# Side-chain replacements in a minibinder against a Myxococcales ABM domain

The starting design was an 87-residue minibinder that lay edge to edge with a β-strand of its target, an ABM domain-containing protein from a Myxococcales bacterium. All structures and binding effects described here were predicted by computation, and none was measured in a laboratory.

Target sequence: MSYGRITTVEFNSEQDAEQLKVHYRENAPATFPDAEMMISIQTGPTTAVAVSIYPTKESLDASNEARNALLEGYKASIKSVETIEGEVNLAFAR

Starting design: DAEEEVEKVVEQMLNIALPLFKKGALSVDLILTMPNGNRFTLLIDKFRNSDGEVELDFTPEASSPELEKLFKALIEKHKKKLEKELN

Co-folded model of the target and the binder:
């Protein structure tokens, strides 16, 4: 059963947001190879939302070490992080 | 058929991205791994040019040179339509 994670991040500045955006763009495919879908949205100058979908809860859980290391490496740039996880009941794109 | 797969991926990615940009997103990045293992990455930045018009900067990549060539061509074909919808 597919399992998803939604991460909402506020940054201390626009420059902080830009720095993580660039790093994530360059590294996320290699860092999170088991993800079936990843969507990262810059919702404002200092805000972002990332959505990731994994084939199983186990594969999502296995990604947490790399994810936590990423967030820890950018903790000086991050004002707040909210994370929710859950089973994906519907994934559809027209 | 590779062309059909790429066309469907482009349609799906742009259908996700366009409403987000209309609601104020500054960038939308999408990575999709298909069941057959083919992978598509589309990075989209929104900015305003010197005339104040919205433009989109697309960075398309795919897991093989054949897929990437098709993907880039289809994204370029849709660029002006999407920019028009944001202006």
């Amino acid at each position: 059963m597919s399992y998803g994670r939604i991460t909402t991040v506020e940054f201390n500045s626009e420059q902080d947001a830009e720095q993580l955006k660039v790093h994530y763009r360059e590294n996320a495919p290699a860092t999170f190879p088991d993800a079936e879908m990843m969507i990262s949205i810059q919702t404002g100058p200092t805000t972002a939302v990332a959505v990731s979908i994994y084939p199983t809860k186990e594969s999502l859980d296995a990604s947490n070490e790399a994810r936590n290391a990423l967030l820890e490496g950018y903790k000086a740039s991050i004002k707040s992080v909210e994370t929710i996880e859950g089973e994906v009941n519907l994934a559809f794109a027209r | 058929d590779a062309e059909e797969e790429v066309e469907k991926v482009v349609e799906q990615m742009l259908n996700i991205a366009l409403p987000l940009f209309k609601k104020g997103a500054l960038s939308v990045d999408l990575i999709l791994t298909m069941p057959n293992g083919n992978r598509f990455t589309l990075l989209i930045d929104k900015f305003r040019n010197s005339d104040g018009e919205v433009e989109l900067d697309f960075t398309p990549e795919a897991s093989s040179p054949e897929l990437e060539k098709l993907f880039k061509a289809l994204i370029e074909k849709h660029k002006k339509k999407l920019e028009k919808e944001l202006n």

The binder's first strand made backbone hydrogen bonds from L26 and S27 to target Q42, from D29 to target S40, from I31 to target M38, and from T33 to target E36. Its sheet also met a target helix, where binder D29 and D45 formed salt bridges with R25, D45 reached K21 as well, and binder L43 rested against R25. From the binder's first helix, L20 touched target I41, while Q12 and N15 met the target's C-terminal A93 and R94, respectively.

Each mutant was made from, and compared with, the best design up to that point, the incumbent.

## D45N

Binder D45, on the second strand, formed salt bridges with target K21 and R25. For this binder, replacing it with asparagine was predicted to hinder binding severely.

N45 still hydrogen-bonded to both residues, but the salt bridges were gone. Asparagine is nearly the same shape as aspartate and lacks its charge, so I inferred that a neutral hydrogen-bonding group was not enough for this basic patch.

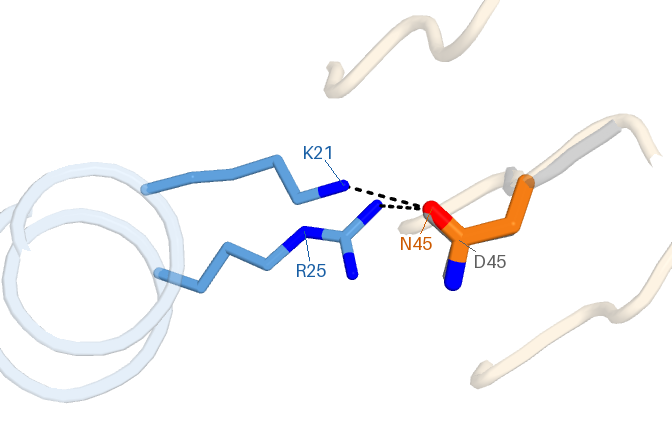
D45N beside target K21 and R25, with the old side chain in gray, the new one in orange and target residues in blue. The close-ups each come from a single predicted structure, whose polar contacts are dashed; some don't hold up in repeat predictions, and the text doesn't count them.

## D29T

Binder D29, in the middle of the first strand, lay against target R25 and formed a salt bridge with it, while its backbone paired with target S40. The D29T variant was expected to lose much of the incumbent's affinity.

The mutant could not be placed reliably on the target, so its contacts were unknown. Threonine generally suits β-strands but carries no charge, which made the missing partner for R25 the likeliest cause.

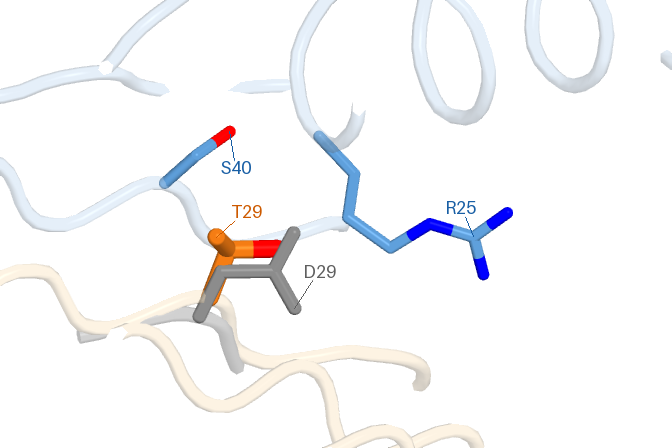
D29T with target R25 and S40.

## L32Q

Binder L32, further along the first strand, rested against target M37. In the model, glutamine at this point in the binding region had an essentially neutral influence on binding.

Q32 still lay against M37, although neighboring binder T33 stopped packing against target E36. Glutamine's methylene groups could presumably supply enough of the contact that leucine had made. The starting design remained the incumbent.

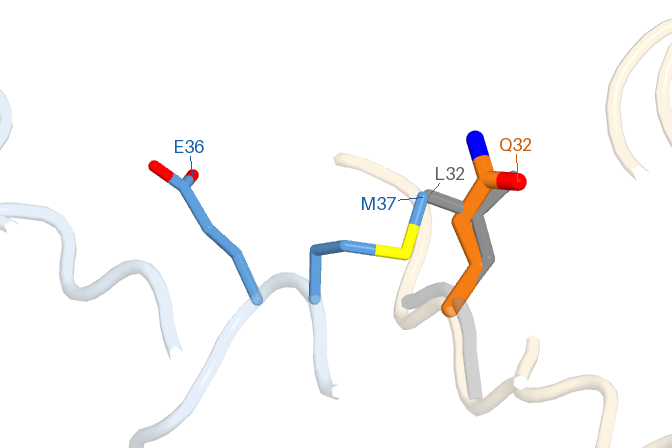
L32Q with target E36 and M37.

## N15E and L26D

Binder N15, in the first helix, hydrogen-bonded to the backbone of target R94. Binder L26 paired with the backbone of target Q42 and covered Q42, G44 and P45. Together, N15E and L26D were predicted to hinder binding badly.

No trustworthy arrangement of the complex emerged. Aspartate would have put a charge where leucine had covered glycine and proline, and glutamate cannot donate a hydrogen bond as asparagine can. Either replacement, or both, could have been responsible.

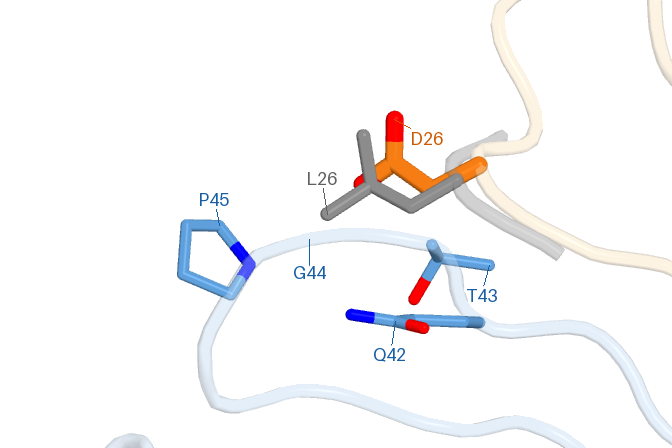
L26D with target Q42, T43, G44 and P45.

## D45E

Here binder D45, the salt-bridge partner of target K21 and R25, became glutamate. The D45E variant was computed to lose a great deal of affinity.

Its position on the target was too uncertain to read contacts from. Glutamate keeps the charge but carries it one methylene further out. Taken with D45N, this suggested that the site needed both a negative charge and the short reach of aspartate.

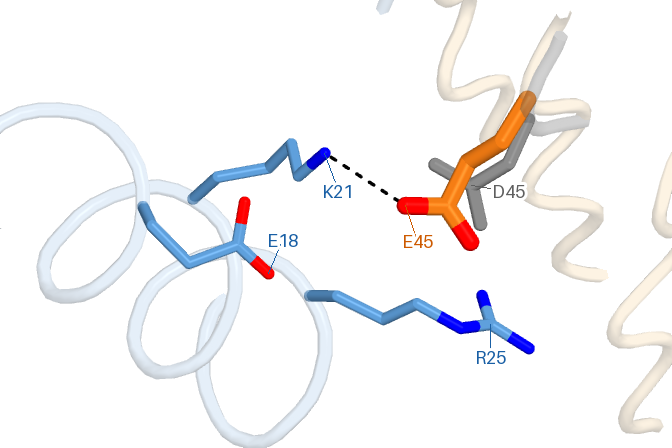
D45E with target E18, K21 and R25.

## D29V and R39I

Binder D29 bridged to target R25, whereas binder R39, on the second strand, only grazed target P29, F32, P33 and A35. Placing valine at 29 and isoleucine at 39 strongly disfavored binding in the prediction.

The model settled on no dependable binding mode. As with D29T, a carboxylate facing R25 had been removed, which could have been sufficient, though a contribution from R39I could not be excluded.

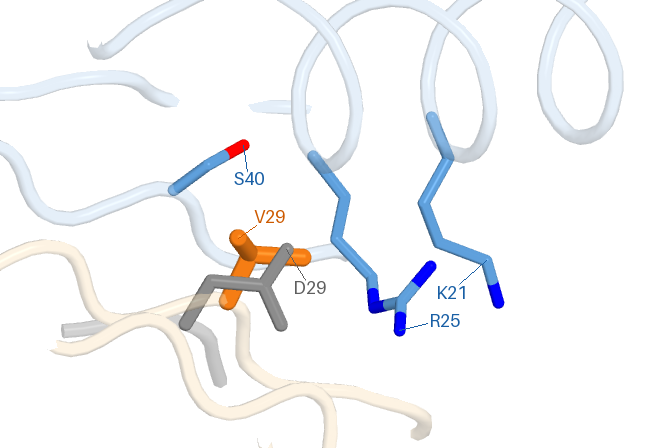
D29V with target K21, R25 and S40.

## T33N

Binder T33, at the end of the paired stretch, made a backbone hydrogen bond with target E36 and leaned against that residue. For this binder, T33N was predicted to help binding, and the mutant became the incumbent.

N33 kept both interactions and added a hydrogen bond to the backbone of target A35. Its amide reaches further than threonine's hydroxyl and probably fastened this end of the strand to the adjoining target loop. Binder N15 and I16 also gained packing against target R94 and A93, respectively, so the benefit may not have been entirely local.

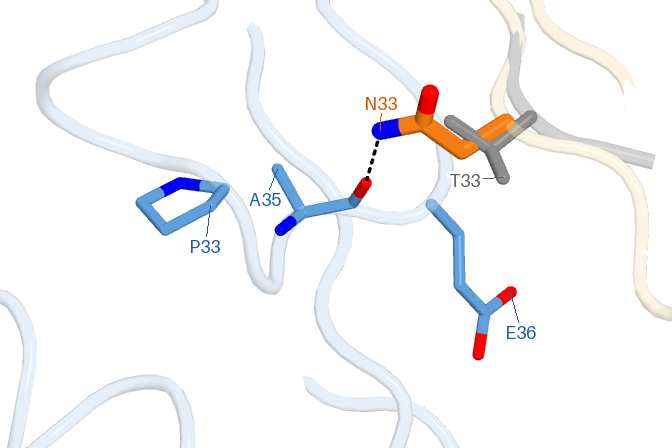
T33N with target P33, A35 and E36.

## G24K and L26F

Binder G24, in the loop before the first strand, brushed target T43, and binder L26 covered target Q42, G44 and P45. The variant carrying G24K and L26F was expected to fall far below the T33N incumbent in affinity.

K24 still only skimmed T43. F26 kept leucine's contacts and added T43, but binder S27 lost its side-chain hydrogen bond to target Q42. The larger ring may have disturbed its neighbor, or the loop may have needed a backbone conformation that favors glycine. The pair could not tell me which, but the wider contact at position 26 had not yielded a better design.

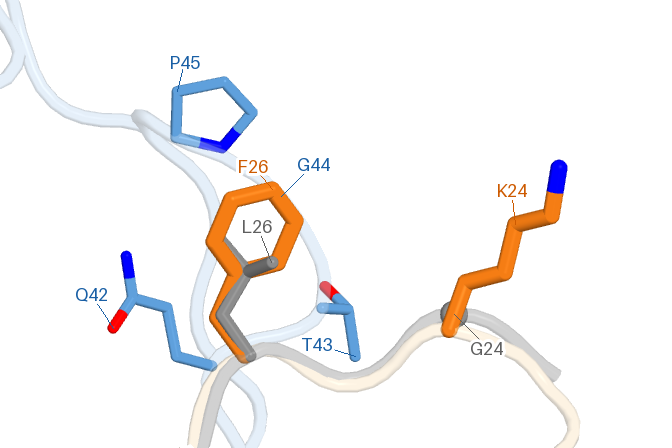
G24K and L26F with target Q42, T43, G44 and P45.

## I31N

Binder I31 sat against target P29 and M38 and paired with the backbone of M38. Asparagine at this central position strongly disfavored binding in the model.

N31 retained all of those contacts, while binder N15 lost its packing against target R94. The likelier problem was chemical: a polar amide pressed against proline and methionine gives up water without finding good hydrogen-bond partners. Asparagine is also a poorer strand former than isoleucine.

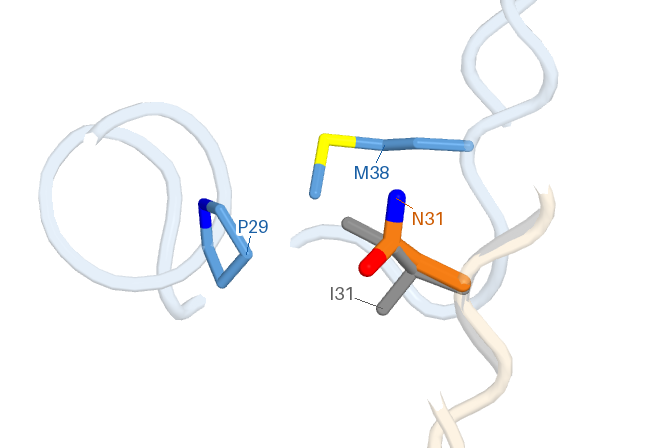
I31N with target P29 and M38.

## S27T and D29F

Binder S27 hydrogen-bonded to target Q42 through both backbone and side chain, and binder D29 held its salt bridge with target R25. The combination of S27T and D29F was predicted to hinder binding heavily.

This mutant had no well-defined placement on the target. An aromatic ring can stack against arginine, but nothing here suggested that it could stand in for the carboxylate. Since D29T alone had been so costly, the result said little about S27T.

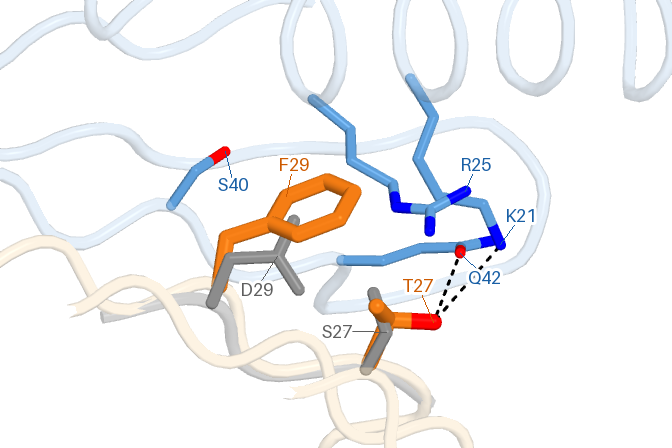
S27T and D29F with target K21, R25, S40 and Q42.

## I31V

Binder I31, the contact for target P29 and M38, was shortened to valine. The I31V variant was computed to keep roughly the incumbent's affinity and was not carried forward.

V31 held the backbone pairing and the packing with M38 but no longer reached P29. Binder N15 again lost its packing against target R94, so that loss was unlikely to explain the I31N result. Valine touched less than asparagine had and fared much better, which pointed to nonpolar, β-branched character as the requirement.

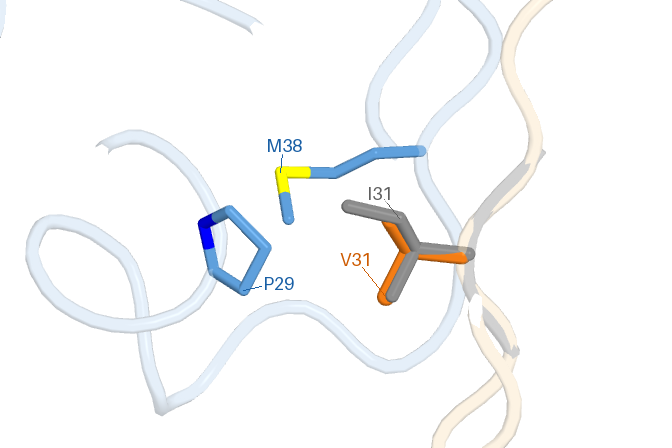
I31V with target P29 and M38.

## R39Q

In the incumbent, binder R39 made only glancing contact with target P29. Glutamine at this edge of the binding region had a neutral influence on predicted binding, and the incumbent stood.

Q39 touched P29 just as lightly. The arginine had no salt bridge to the target, which probably explained why its charge was dispensable.

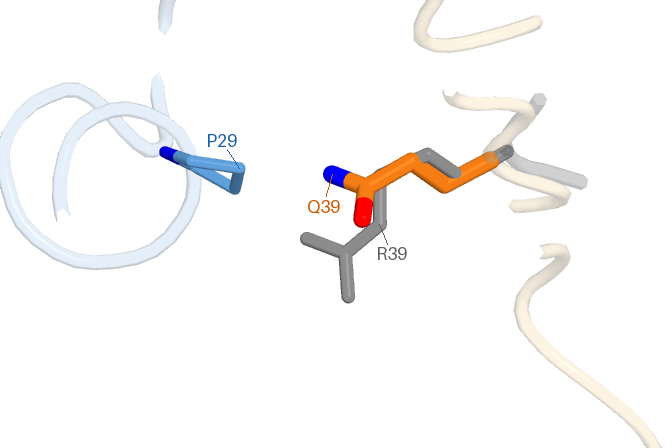
R39Q with target P29.

## K23A and L30V

Binder K23, at the end of the first helix, had no persistent contact with the target. Binder L30, on the first strand, by now only brushed target M38 and I39. For this binder, K23A with L30V was predicted to help binding, and the double mutant became the incumbent.

A23 made no lasting contact either, and V30 was as marginal as the leucine, so the contacts at these positions did not explain the gain. Valine favors strands and alanine favors helices, which might have steadied the binder's fold, but neither replacement was tested alone.

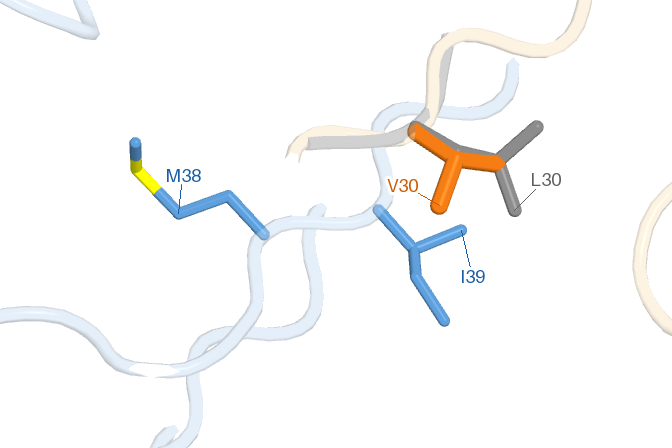
L30V with target M38 and I39.

## I31V and L32M

Binder I31 lay against target P29 and M38, and binder L32 against target M37. The variant with I31V and L32M was expected to bind about as well as the new incumbent, which it did not displace.

V31 again kept M38 and gave up P29, while M32 maintained the contact with M37. As with L32Q, position 32 seemed content with another side chain long enough to lie against the target methionine.

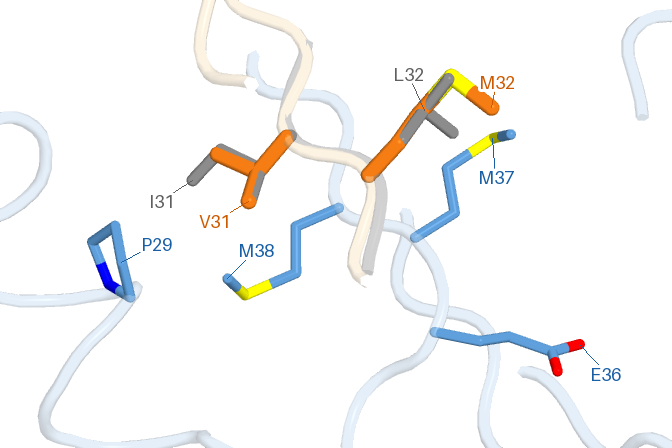
I31V and L32M with target P29, E36, M37 and M38.

## I31V and R39T

In this incumbent, binder I31 and R39 both rested against target P29, with I31 also contacting target M38. Introducing I31V and R39T together left modelled binding about the same, and neither was retained.

V31 kept its interactions with M38, and T39 had no consistent target contact. Both side chains had withdrawn from P29 without an evident penalty, so covering that proline appeared to be optional.

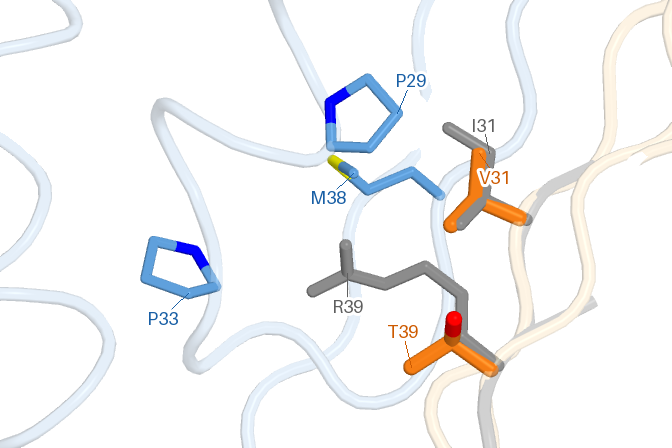
I31V and R39T with target P29, P33 and M38.

## E61R

Binder E61, on the third strand, made no sustained contact with the target. For this binder, E61R was predicted to be binding-neutral, leaving the incumbent in place.

R61 did not engage the target either. The charge reversal was presumably too remote from the interface to matter.

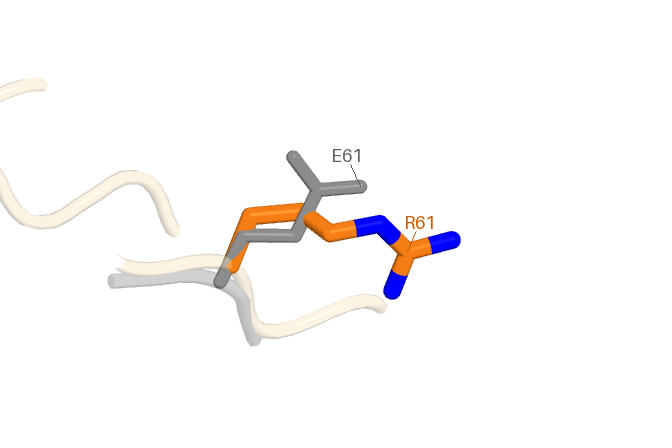
E61R, with no target residue close enough to be drawn.

## V10A

Binder V10, in the first helix, had no regular partner on the target. The V10A variant was expected to keep approximately the incumbent's affinity and was not adopted.

A10 likewise stayed clear of the target, and the smaller side chain apparently did little to the way the binding surface was presented.

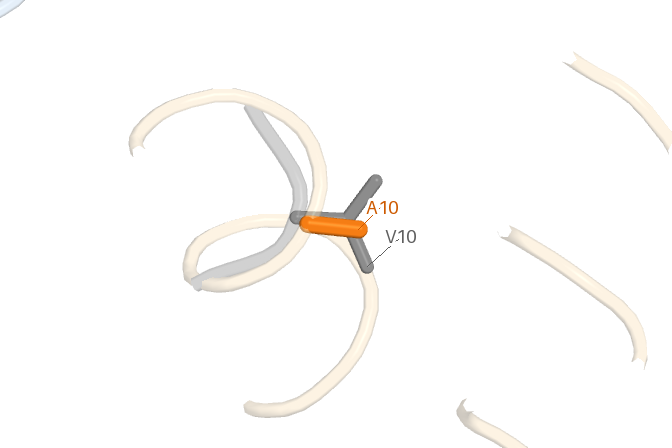
V10A, with no target residue near enough to show.

## What this target wants from a binder

The best design carried T33N, K23A and L30V. It was predicted to bind far better than the starting design, with a confidently modelled interface.

Final design: DAEEEVEKVVEQMLNIALPLFKAGALSVDVILNMPNGNRFTLLIDKFRNSDGEVELDFTPEASSPELEKLFKALIEKHKKKLEKELN

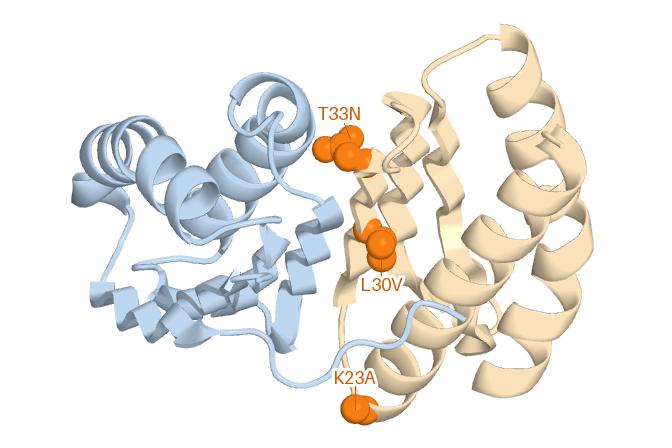
The final complex, with the target in pale blue, the binder in pale orange and the side chains that differ from the start as orange spheres.

The predictions favored a binder strand paired with the target from E36 to Q42, with aspartates at binder positions 29 and 45 facing the basic patch of target K21 and R25. Every mutant that altered either aspartate did far worse, even with glutamate at 45. Binder position 31 called for a nonpolar, β-branched residue against target M38, and asparagine at 33 improved on threonine, probably by reaching the backbone of target A35.

At the other end of the strand, the predictions favored keeping binder G24, L26 and S27, with leucine over target G44 and P45, although these were only changed in paired replacements. Binder A23 and V30 were favored as a pair, for reasons that remained unclear. In the final complex, binder I16 met target M37 and I39, L20 met target I41, and L43 met target R25, but none of these binder positions was varied.

Binder positions 32 and 39 tolerated some variety, and the replacements at 10 and 61 made little difference. What the predictions argued against was removing or displacing the carboxylates beside the target's basic helix, or putting a polar amide against its M38, even when the contacts looked preserved.